Target, an actinomycete N-acetyltransferase: MTSDAPFTLRRPLPADAAEIAAVHTRSWRETYTGLVPERFFDDAALRGRQKLWAQLLADPEGRDRIQVAEVAGAIVGFAEEGHPVEPDPTRERELRVLYLLREYHGTGAGQALLDAALPPGPAQVWVAEANPRAICFYERNGFRADGTVFVDPDVGDLRSIRMVR

Starting binder, a nanobody: EVQLVESGGGLVQPGGSLTLSCAASGFTSSIKMMAWYRQAPGKKRELVAGIDKGGGTRYADSVKGRFTISRDNAKNSVYLQMNSLRAEDTAVYYCAAFTYFGLNHPSGYEYWGQGTLVTVSS

Structure prediction before any mutation:
């Protein structure tokens, strides 16, 4: 069931790190259950994401690259732009992450997060091949797969594709 | 988890050379990419050089031909050879390691060292 509650966007604060990490973990469970080992959703994985987000939000430039979506004072999604880290990128800008809790899909919040986090123009995003909802969303936003595939044997041979615009 | 320890920073004259080292420890088998970033005062942190598991490399345009990234898989270490140093290379240099290319993926963790200062001054 999709929530009809209104959403707002804002920049994150350092104090948001734990809440964003929880949303990140829950979004991964909603997206990747059955596709990746359960250890990616356990307490150790949550603690790792808490450390990551605390580090990212401690940097003012890091906070400038991140948007959060709120409903009724709770964070329900987030997005971060940045730069590719692989050796052969064809774009200088990357949507590093975009997640929205499933109950808020179809509310416009995902589109708002993308628009706020990623300026128009050339960019790339990595997405799981087995995530057709995300692929369709990126296609509506001008992204197309460029033929690059990464297979991660450490994550159950999960296949990820690079999409570019 | 993964720990990154940088070394090799210091004061050097223009035209000089330095080698930075980054040793990775912990669960290093899941690292897909290691890289050097730098941040000068008042500037954004920028990629300097990266190297993947297969030895593929990438360099910022500003350092091509002067800097060389290499790795020693047996030591889980990555090195940045910096030659023909210029004043604009002055920055804190950070080692980074990525278990995946982005955070959209469930294995998308990133690790950062504490940084090592390189000062290029006459």
């Amino acid at each position: 069931m999709t929530s009809d509650a209104p959403f707002t966007l804002r920049r994150p604060l350092p104090a948001d790190a734990a809440e964003i990490a929880a949303v990140h973990t829950r979004s991964w469970r909603e997206t990747y259950t059955g596709l990746v080992p359960e250890r990616f959703f356990d307490d150790a994985a949550l603690r790792g994401r808490q450390k990551l987000w605390a580090q990212l939000l401690a940097d003012p430039e890091g906070r400038d690259r991140i948007q959060v979506a709120e409903v009724a004072g709770a964070i329900v999604g987030f997005a971060e732009e940045g730069h590719p880290v692989e050796p052969d990128p064809t774009r200088e800008r990357e949507l590093r992450v975009l997640y929205l809790l499933r109950e808020y899909h179809g509310t416009g919040a995902g589109q708002a997060l993308l628009d706020a986090a990623l300026p128009p123009g050339p960019a790339q995003v990595w997405v799981a091949e087995a995530n057709p909802r995300a692929i369709c969303f990126y296609e509506r936003n001008g992204f197309r797969a460029d033929g690059t595939v990464f297979v991660d044997p450490d994550v159950g041979d999960l296949r990820s594709i690079r999409m570019v615009r | 988890e993964v720990q990154l320890v940088e070394s090799g920073g210091g004061l050097v004259q223009p035209g000089g050379s330095l080698t930075l080292s980054c040793a990775a420890s912990g669960f290093t088998s899941s690292i897909k990419m290691m890289a050097w970033y730098r941040q000068a005062p008042g500037k954004k942190r920028e990629l300097v050089a990266g190297i993947d598991k297969g030895g593929g490399t990438r360099y910022a345009d500003s350092v091509k031909g002067r800097f060389t990234i290499s790795r020693d898989n047996a030591k889980n270490s990555v090195y940045l050879q910096m030659n023909s140093l210029r004043a604009e290379d002055t920055a804190v240099y950070y080692c980074a390691a990525f278990t995946y290319f982005g955070l959209n993926h469930p294995s998308g963790y990133e690790y950062w060292g504490q940084g090592t200062l390189v000062t290029v001054s006459s």

The binder's CDR3 loop reaches into a site lined by target Trp28, Tyr32, Phe40, Arg96 to Tyr99, Trp126 and Phe150. CDR1 and CDR2 meet the target loop around Pro87, and binder Lys32 pairs with target Asp152 and Asp154. Numbering is sequential along each chain, and all substitutions are in the binder. Every structure and binding effect here is computed, not measured.

## Variant 1: N104V

Problem: If the starting sequence acquires N104V, which way is binding predicted to move?

Solution: Probably nowhere. Binder Asn104 hydrogen-bonds with target Tyr32, Arg96, Leu98, Tyr99 and Trp126. Valine keeps only the packing against target Val97, and the pose shifts. The contacts do not explain why this is tolerated. The start remains the parent sequence, the best design so far.

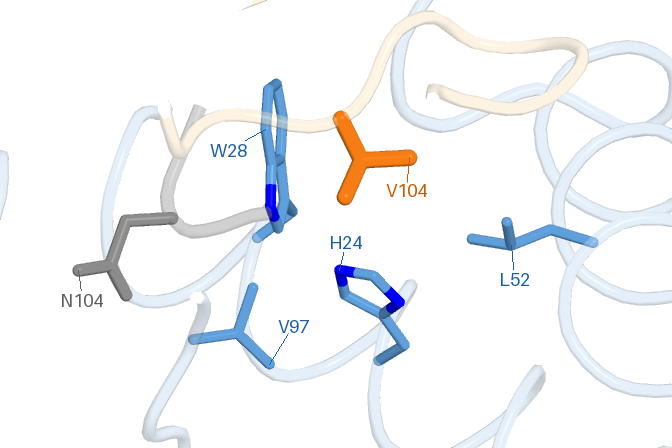
N104V near target Trp28 and Val97, with the old binder overlaid on the new pose (old side chain gray, new orange, target residues blue). Here and below, any dashes link polar atoms that lie close in one sampled model; the discussion ignores those that don't recur across predictions.

## Variant 2: S107G

Problem: Is the S107G variant predicted to bind more tightly than the parent sequence?

Solution: Yes, far more tightly. Binder Ser107 rests against target Phe40, which glycine only grazes. Backbone hydrogen bonds appear from binder Asn104 to target Trp28 and from binder Gly108 to target Arg49, so glycine's flexibility may let CDR3 settle better. S107G is kept.

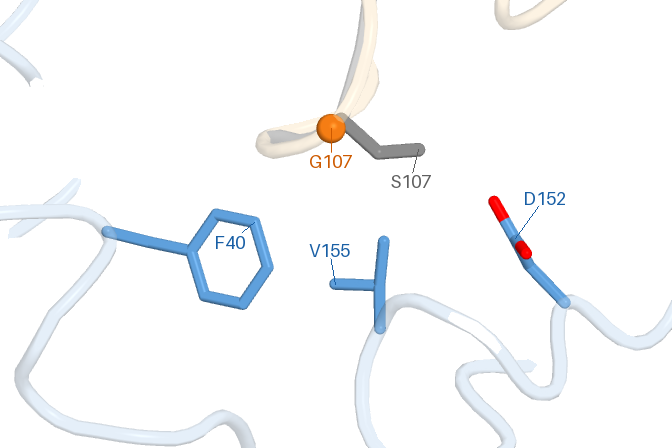
S107G beside target Phe40 and Val155.

## Variant 3: Y100F

Problem: Does Y100F improve predicted binding?

Solution: Yes, it goes up. In CDR3, Tyr100 touches target Phe150 and hydrogen-bonds to target Ser160. Phenylalanine gives up that bond but packs against both residues and target Trp126. This aromatic patch seems to prefer a ring without the hydroxyl. Y100F is kept.

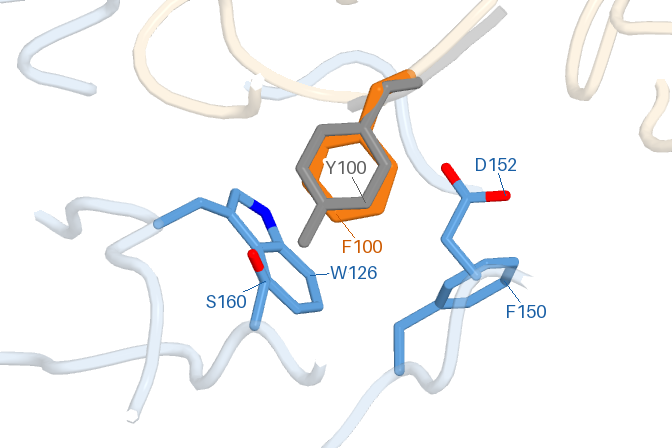
Y100F among target Trp126, Phe150 and Ser160.

## Variant 4: G108L

Problem: Is the G108L variant expected to bind worse?

Solution: Yes, far worse. Leucine touches target His24, but binder Gly108's backbone bond to target Arg49 is gone. The pose shifts, and binder Phe100 leaves its aromatic patch. This part of CDR3 probably lacks room for leucine or needs glycine's flexibility. The parent sequence stands.

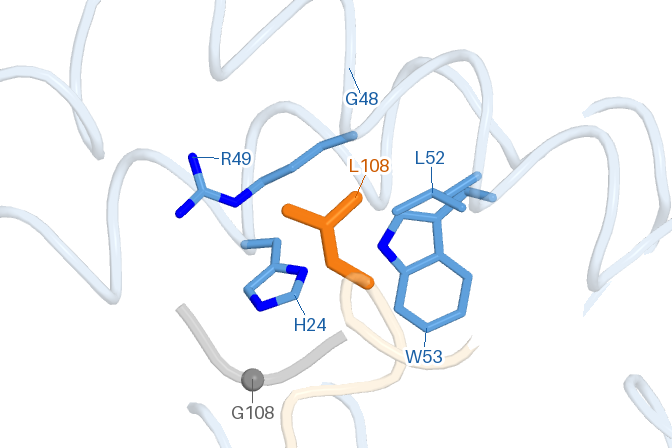
G108L near target His24 and Arg49, with the old binder overlaid on the new pose.

## Variant 5: N104W and Y109W

Problem: Do N104W and Y109W together strengthen, weaken or preserve predicted binding?

Solution: They weaken it greatly, by this estimate. Binder Trp104 trades asparagine's hydrogen bonds for contact with target Trp28. Binder Trp109 loses tyrosine's hold on target Gly48 and Arg49, lying against target Leu52, Trp53, Leu56 and Glu80. The pose shifts and binder Phe100 loses its packing. Added bulk is a plausible cause, though neither substitution can be singled out. Both are dropped.

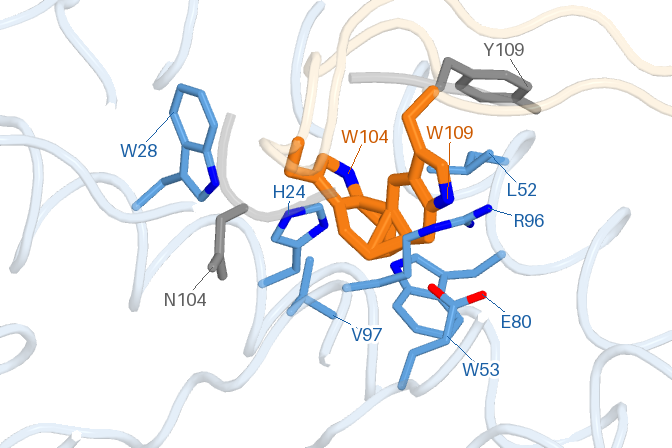
N104W and Y109W near target Trp28, Leu52 and Trp53, with the old binder overlaid on the new pose.

## Variant 6: K32R and G102E

Problem: If the parent sequence acquires K32R and G102E, where does predicted binding go?

Solution: Sharply downward, most likely. Binder Lys32 normally touches target Phe150 and pairs with two aspartates, while binder Gly102 skirts target Glu94, Arg96 and Trp126. The variant cannot be placed reliably, so its contacts are unknown. Glutamate may crowd the site, or arginine may fit poorly. Neither is kept.

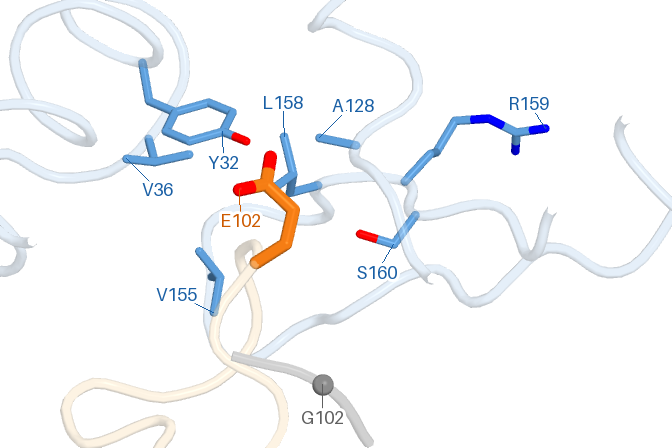
G102E near target Tyr32, Leu158 and Ser160, with the variant overlaid on the earlier pose.

## Variant 7: L103I and Y109N

Problem: Is the variant with L103I and Y109N modelled as binding more tightly?

Solution: No, far less tightly. Binder Leu103 packs against target Leu52 and Val97, with backbone bonds to target His24 and Arg96. Isoleucine meets target Trp126 instead, and binder Asn109 only brushes target Leu52. Branching near the backbone, loss of the tyrosine ring, or both may unseat CDR3. Both substitutions are dropped.

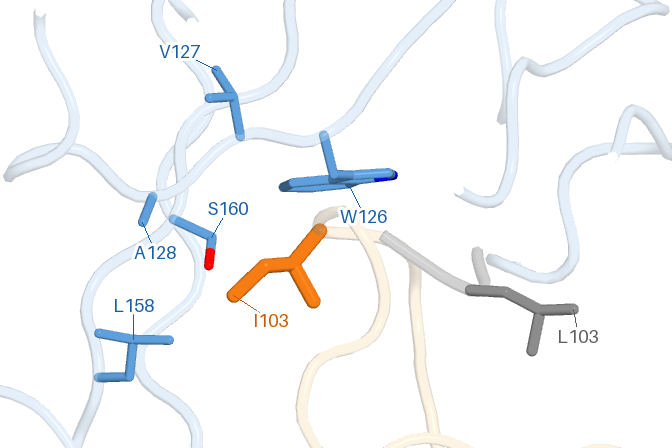
L103I near target Trp126 and Leu158, with the old binder overlaid on the new pose.

## Variant 8: G56S and F101Y

Problem: Do G56S and F101Y improve computed binding?

Solution: Yes, it rises. In CDR2, Ser56 rests on target Pro87, which glycine hardly reaches. In CDR3, Tyr101 retains contact with target Val85, Glu86 and Trp126 but loses target Phe150 and a backbone bond to target Arg96. Binder Pro106 gains target Phe40. The added packing may explain the gain, but the credit cannot be divided. Both are kept.

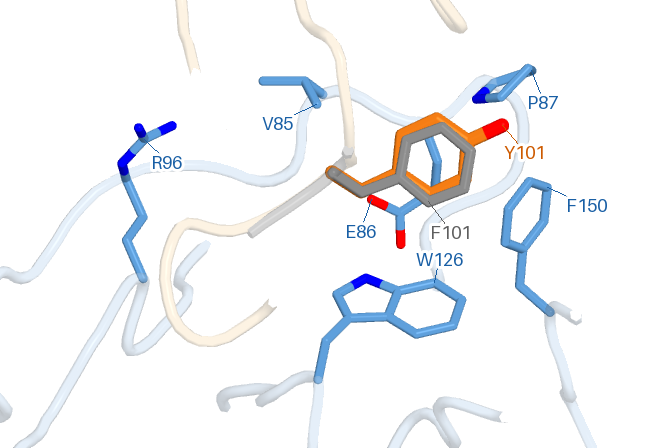
F101Y among target Val85, Glu86 and Trp126.

## Variant 9: F100S and Y101N

Problem: Is the variant with F100S and Y101N predicted to bind worse?

Solution: Yes, much worse. Binder Ser100 only grazes target Val85 and Phe150, and binder Asn101 retains just target Trp126. Small polar side chains apparently cannot cover the surface that the two rings bury. The parent sequence stands.

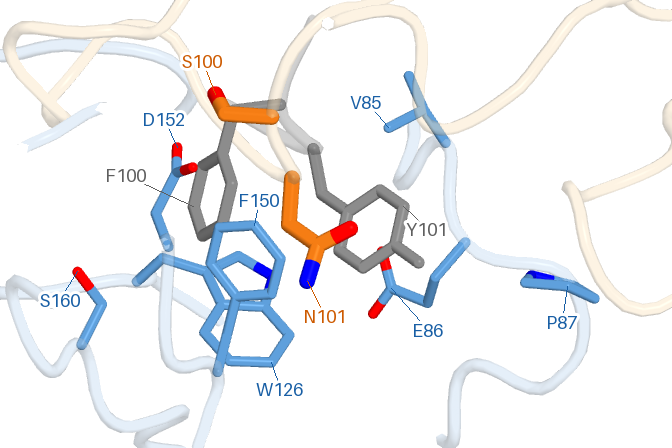
F100S and Y101N near target Val85, Trp126 and Phe150.

## Variant 10: D52N and G102S

Problem: What is the best estimate of how D52N and G102S affect binding?

Solution: They are predicted to preserve it. In CDR2, Asn52 touches target Pro87 as aspartate does, suggesting that the charge is dispensable. Binder Ser102 adds packing against target Trp126, while binder Pro106 loses target Phe40 and Val155. Gains and losses may cancel. Neither substitution is kept.

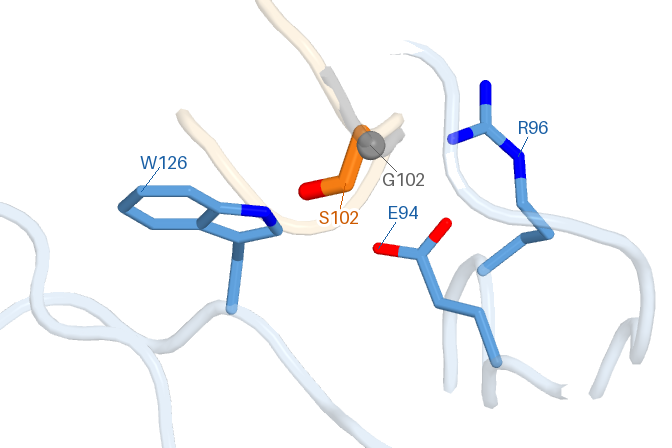
G102S near target Glu94, Arg96 and Trp126.

## Variant 11: T57N and R58W

Problem: Given T57N and R58W, which way would modelled binding move?

Solution: Steeply downward, most likely. In CDR2, Arg58 hydrogen-bonds to the backbone of target Pro84 and Glu86. Tryptophan lies against target Glu86 and Pro87 without those bonds. Binder Asn57 loses threonine's faint contact with target Pro87, and binder Ser56 also lets go. The missing bonds are a likely cause, though R58W is not tested alone. Both are dropped.

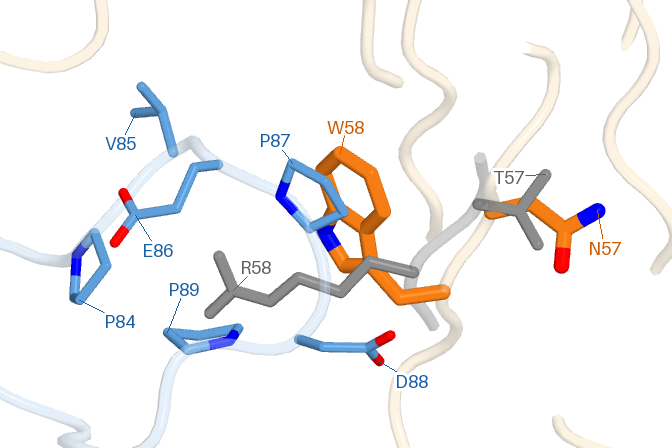
T57N and R58W beside the target loop from Pro84 to Pro89.

## Variant 12: S56Y

Problem: Is the S56Y variant expected to bind more tightly than the parent sequence?

Solution: No, less tightly. Tyrosine touches target Pro87, as serine does, so its bulk finds no new partner. Elsewhere, binder Ser30 gains target Asp154 and binder Glu110 loses a backbone bond to target Gln55. These changes do not clearly explain the decline. Serine stays.

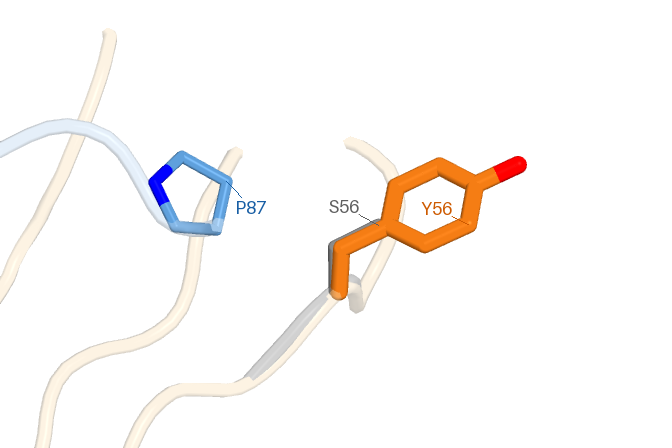
S56Y beside target Pro87.

## Variant 13: Y101W

Problem: Is the Y101W variant predicted to bind worse?

Solution: No, about equally. Tryptophan keeps tyrosine's contacts with target Val85, Glu86 and Trp126, adding target Phe150 and a backbone bond to target Arg96. The position seems to accept different aromatic rings without rewarding the extra contacts. Tyrosine stays.

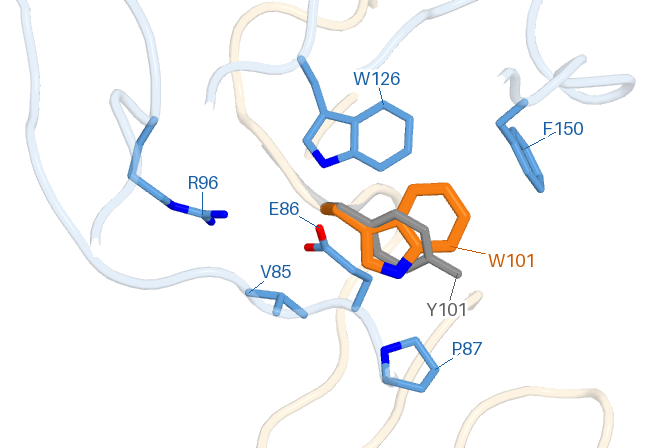
Y101W among target Val85, Arg96, Trp126 and Phe150.

## Variant 14: Y101R and H105L

Problem: Do Y101R and H105L strengthen, weaken or preserve computed binding?

Solution: They weaken it, by this estimate. Binder Arg101 gains a backbone bond to target Glu86 but leaves target Val85 and Trp126. Binder Leu105 finds nonpolar contacts with target Tyr32, Val155 and Leu158, yet cannot make histidine's hydrogen bonds to target Asp152 and Ser160. Binder Phe100 also loses its packing. Either substitution could be responsible, and neither is kept.

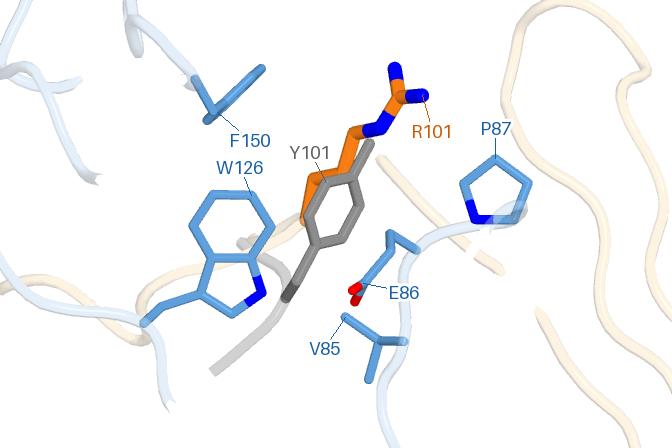
Y101R near target Glu86, Pro87 and Phe150.

## Variant 15: P106Q

Problem: If the parent sequence acquires P106Q, which way does predicted binding move?

Solution: Far downward, most likely. Binder Pro106 nestles among target Tyr32, Phe40, Val155 and Leu158. Glutamine keeps only Leu158 of these, although it gains backbone bonds to target Trp28 and Tyr99. The pose shifts and binder Phe100 is dislodged. Proline's rigid, nonpolar ring probably both fills this pocket and shapes CDR3. Proline stays.

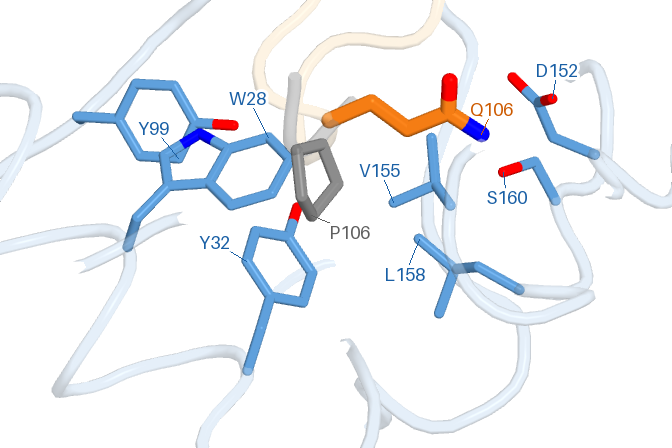
P106Q near target Trp28, Tyr32 and Leu158.

## What the target wants

The best design carries G56S, Y100F, F101Y and S107G, and is predicted to bind far better than the start, with a confidently modelled interface.

Its sequence: EVQLVESGGGLVQPGGSLTLSCAASGFTSSIKMMAWYRQAPGKKRELVAGIDKGGSTRYADSVKGRFTISRDNAKNSVYLQMNSLRAEDTAVYYCAAFTFYGLNHPGGYEYWGQGTLVTVSS

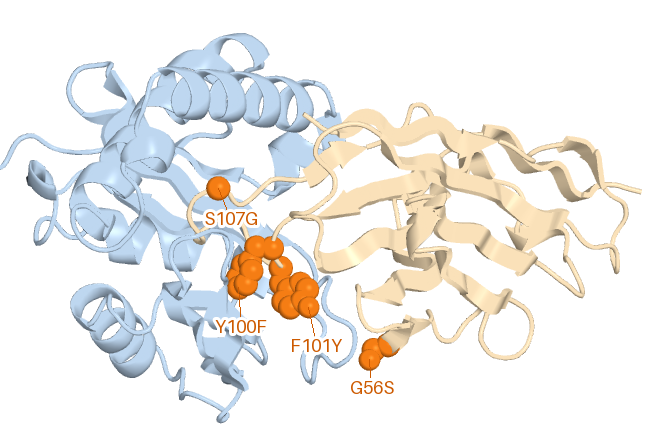
The whole final complex, with the target pale blue, the binder pale orange and side chains that differ from the start as orange spheres.

The predictions favor a CDR3 with aromatic rings at binder positions 100 and 101: phenylalanine against target Trp126 and Phe150, then tyrosine or tryptophan against target Val85 and Glu86. They also favor binder Pro106 in its nonpolar pocket, followed by glycines at 107 and 108, and serine over tyrosine at 56.

Paired substitutions give less direct support for keeping the binder's Leu103 and Tyr109 for packing, Arg58 and His105 for hydrogen bonds, and Lys32 for salt bridges. Binder Asn104 is richly bonded, yet valine there is predicted to do about as well.

The changes to avoid appear to be added bulk at binder positions 56 and 108, glutamine at 106, and small polar residues replacing both rings at 100 and 101. Every variant that pulls binder Phe100 off target Trp126 is predicted to bind worse, whatever contacts it gains elsewhere.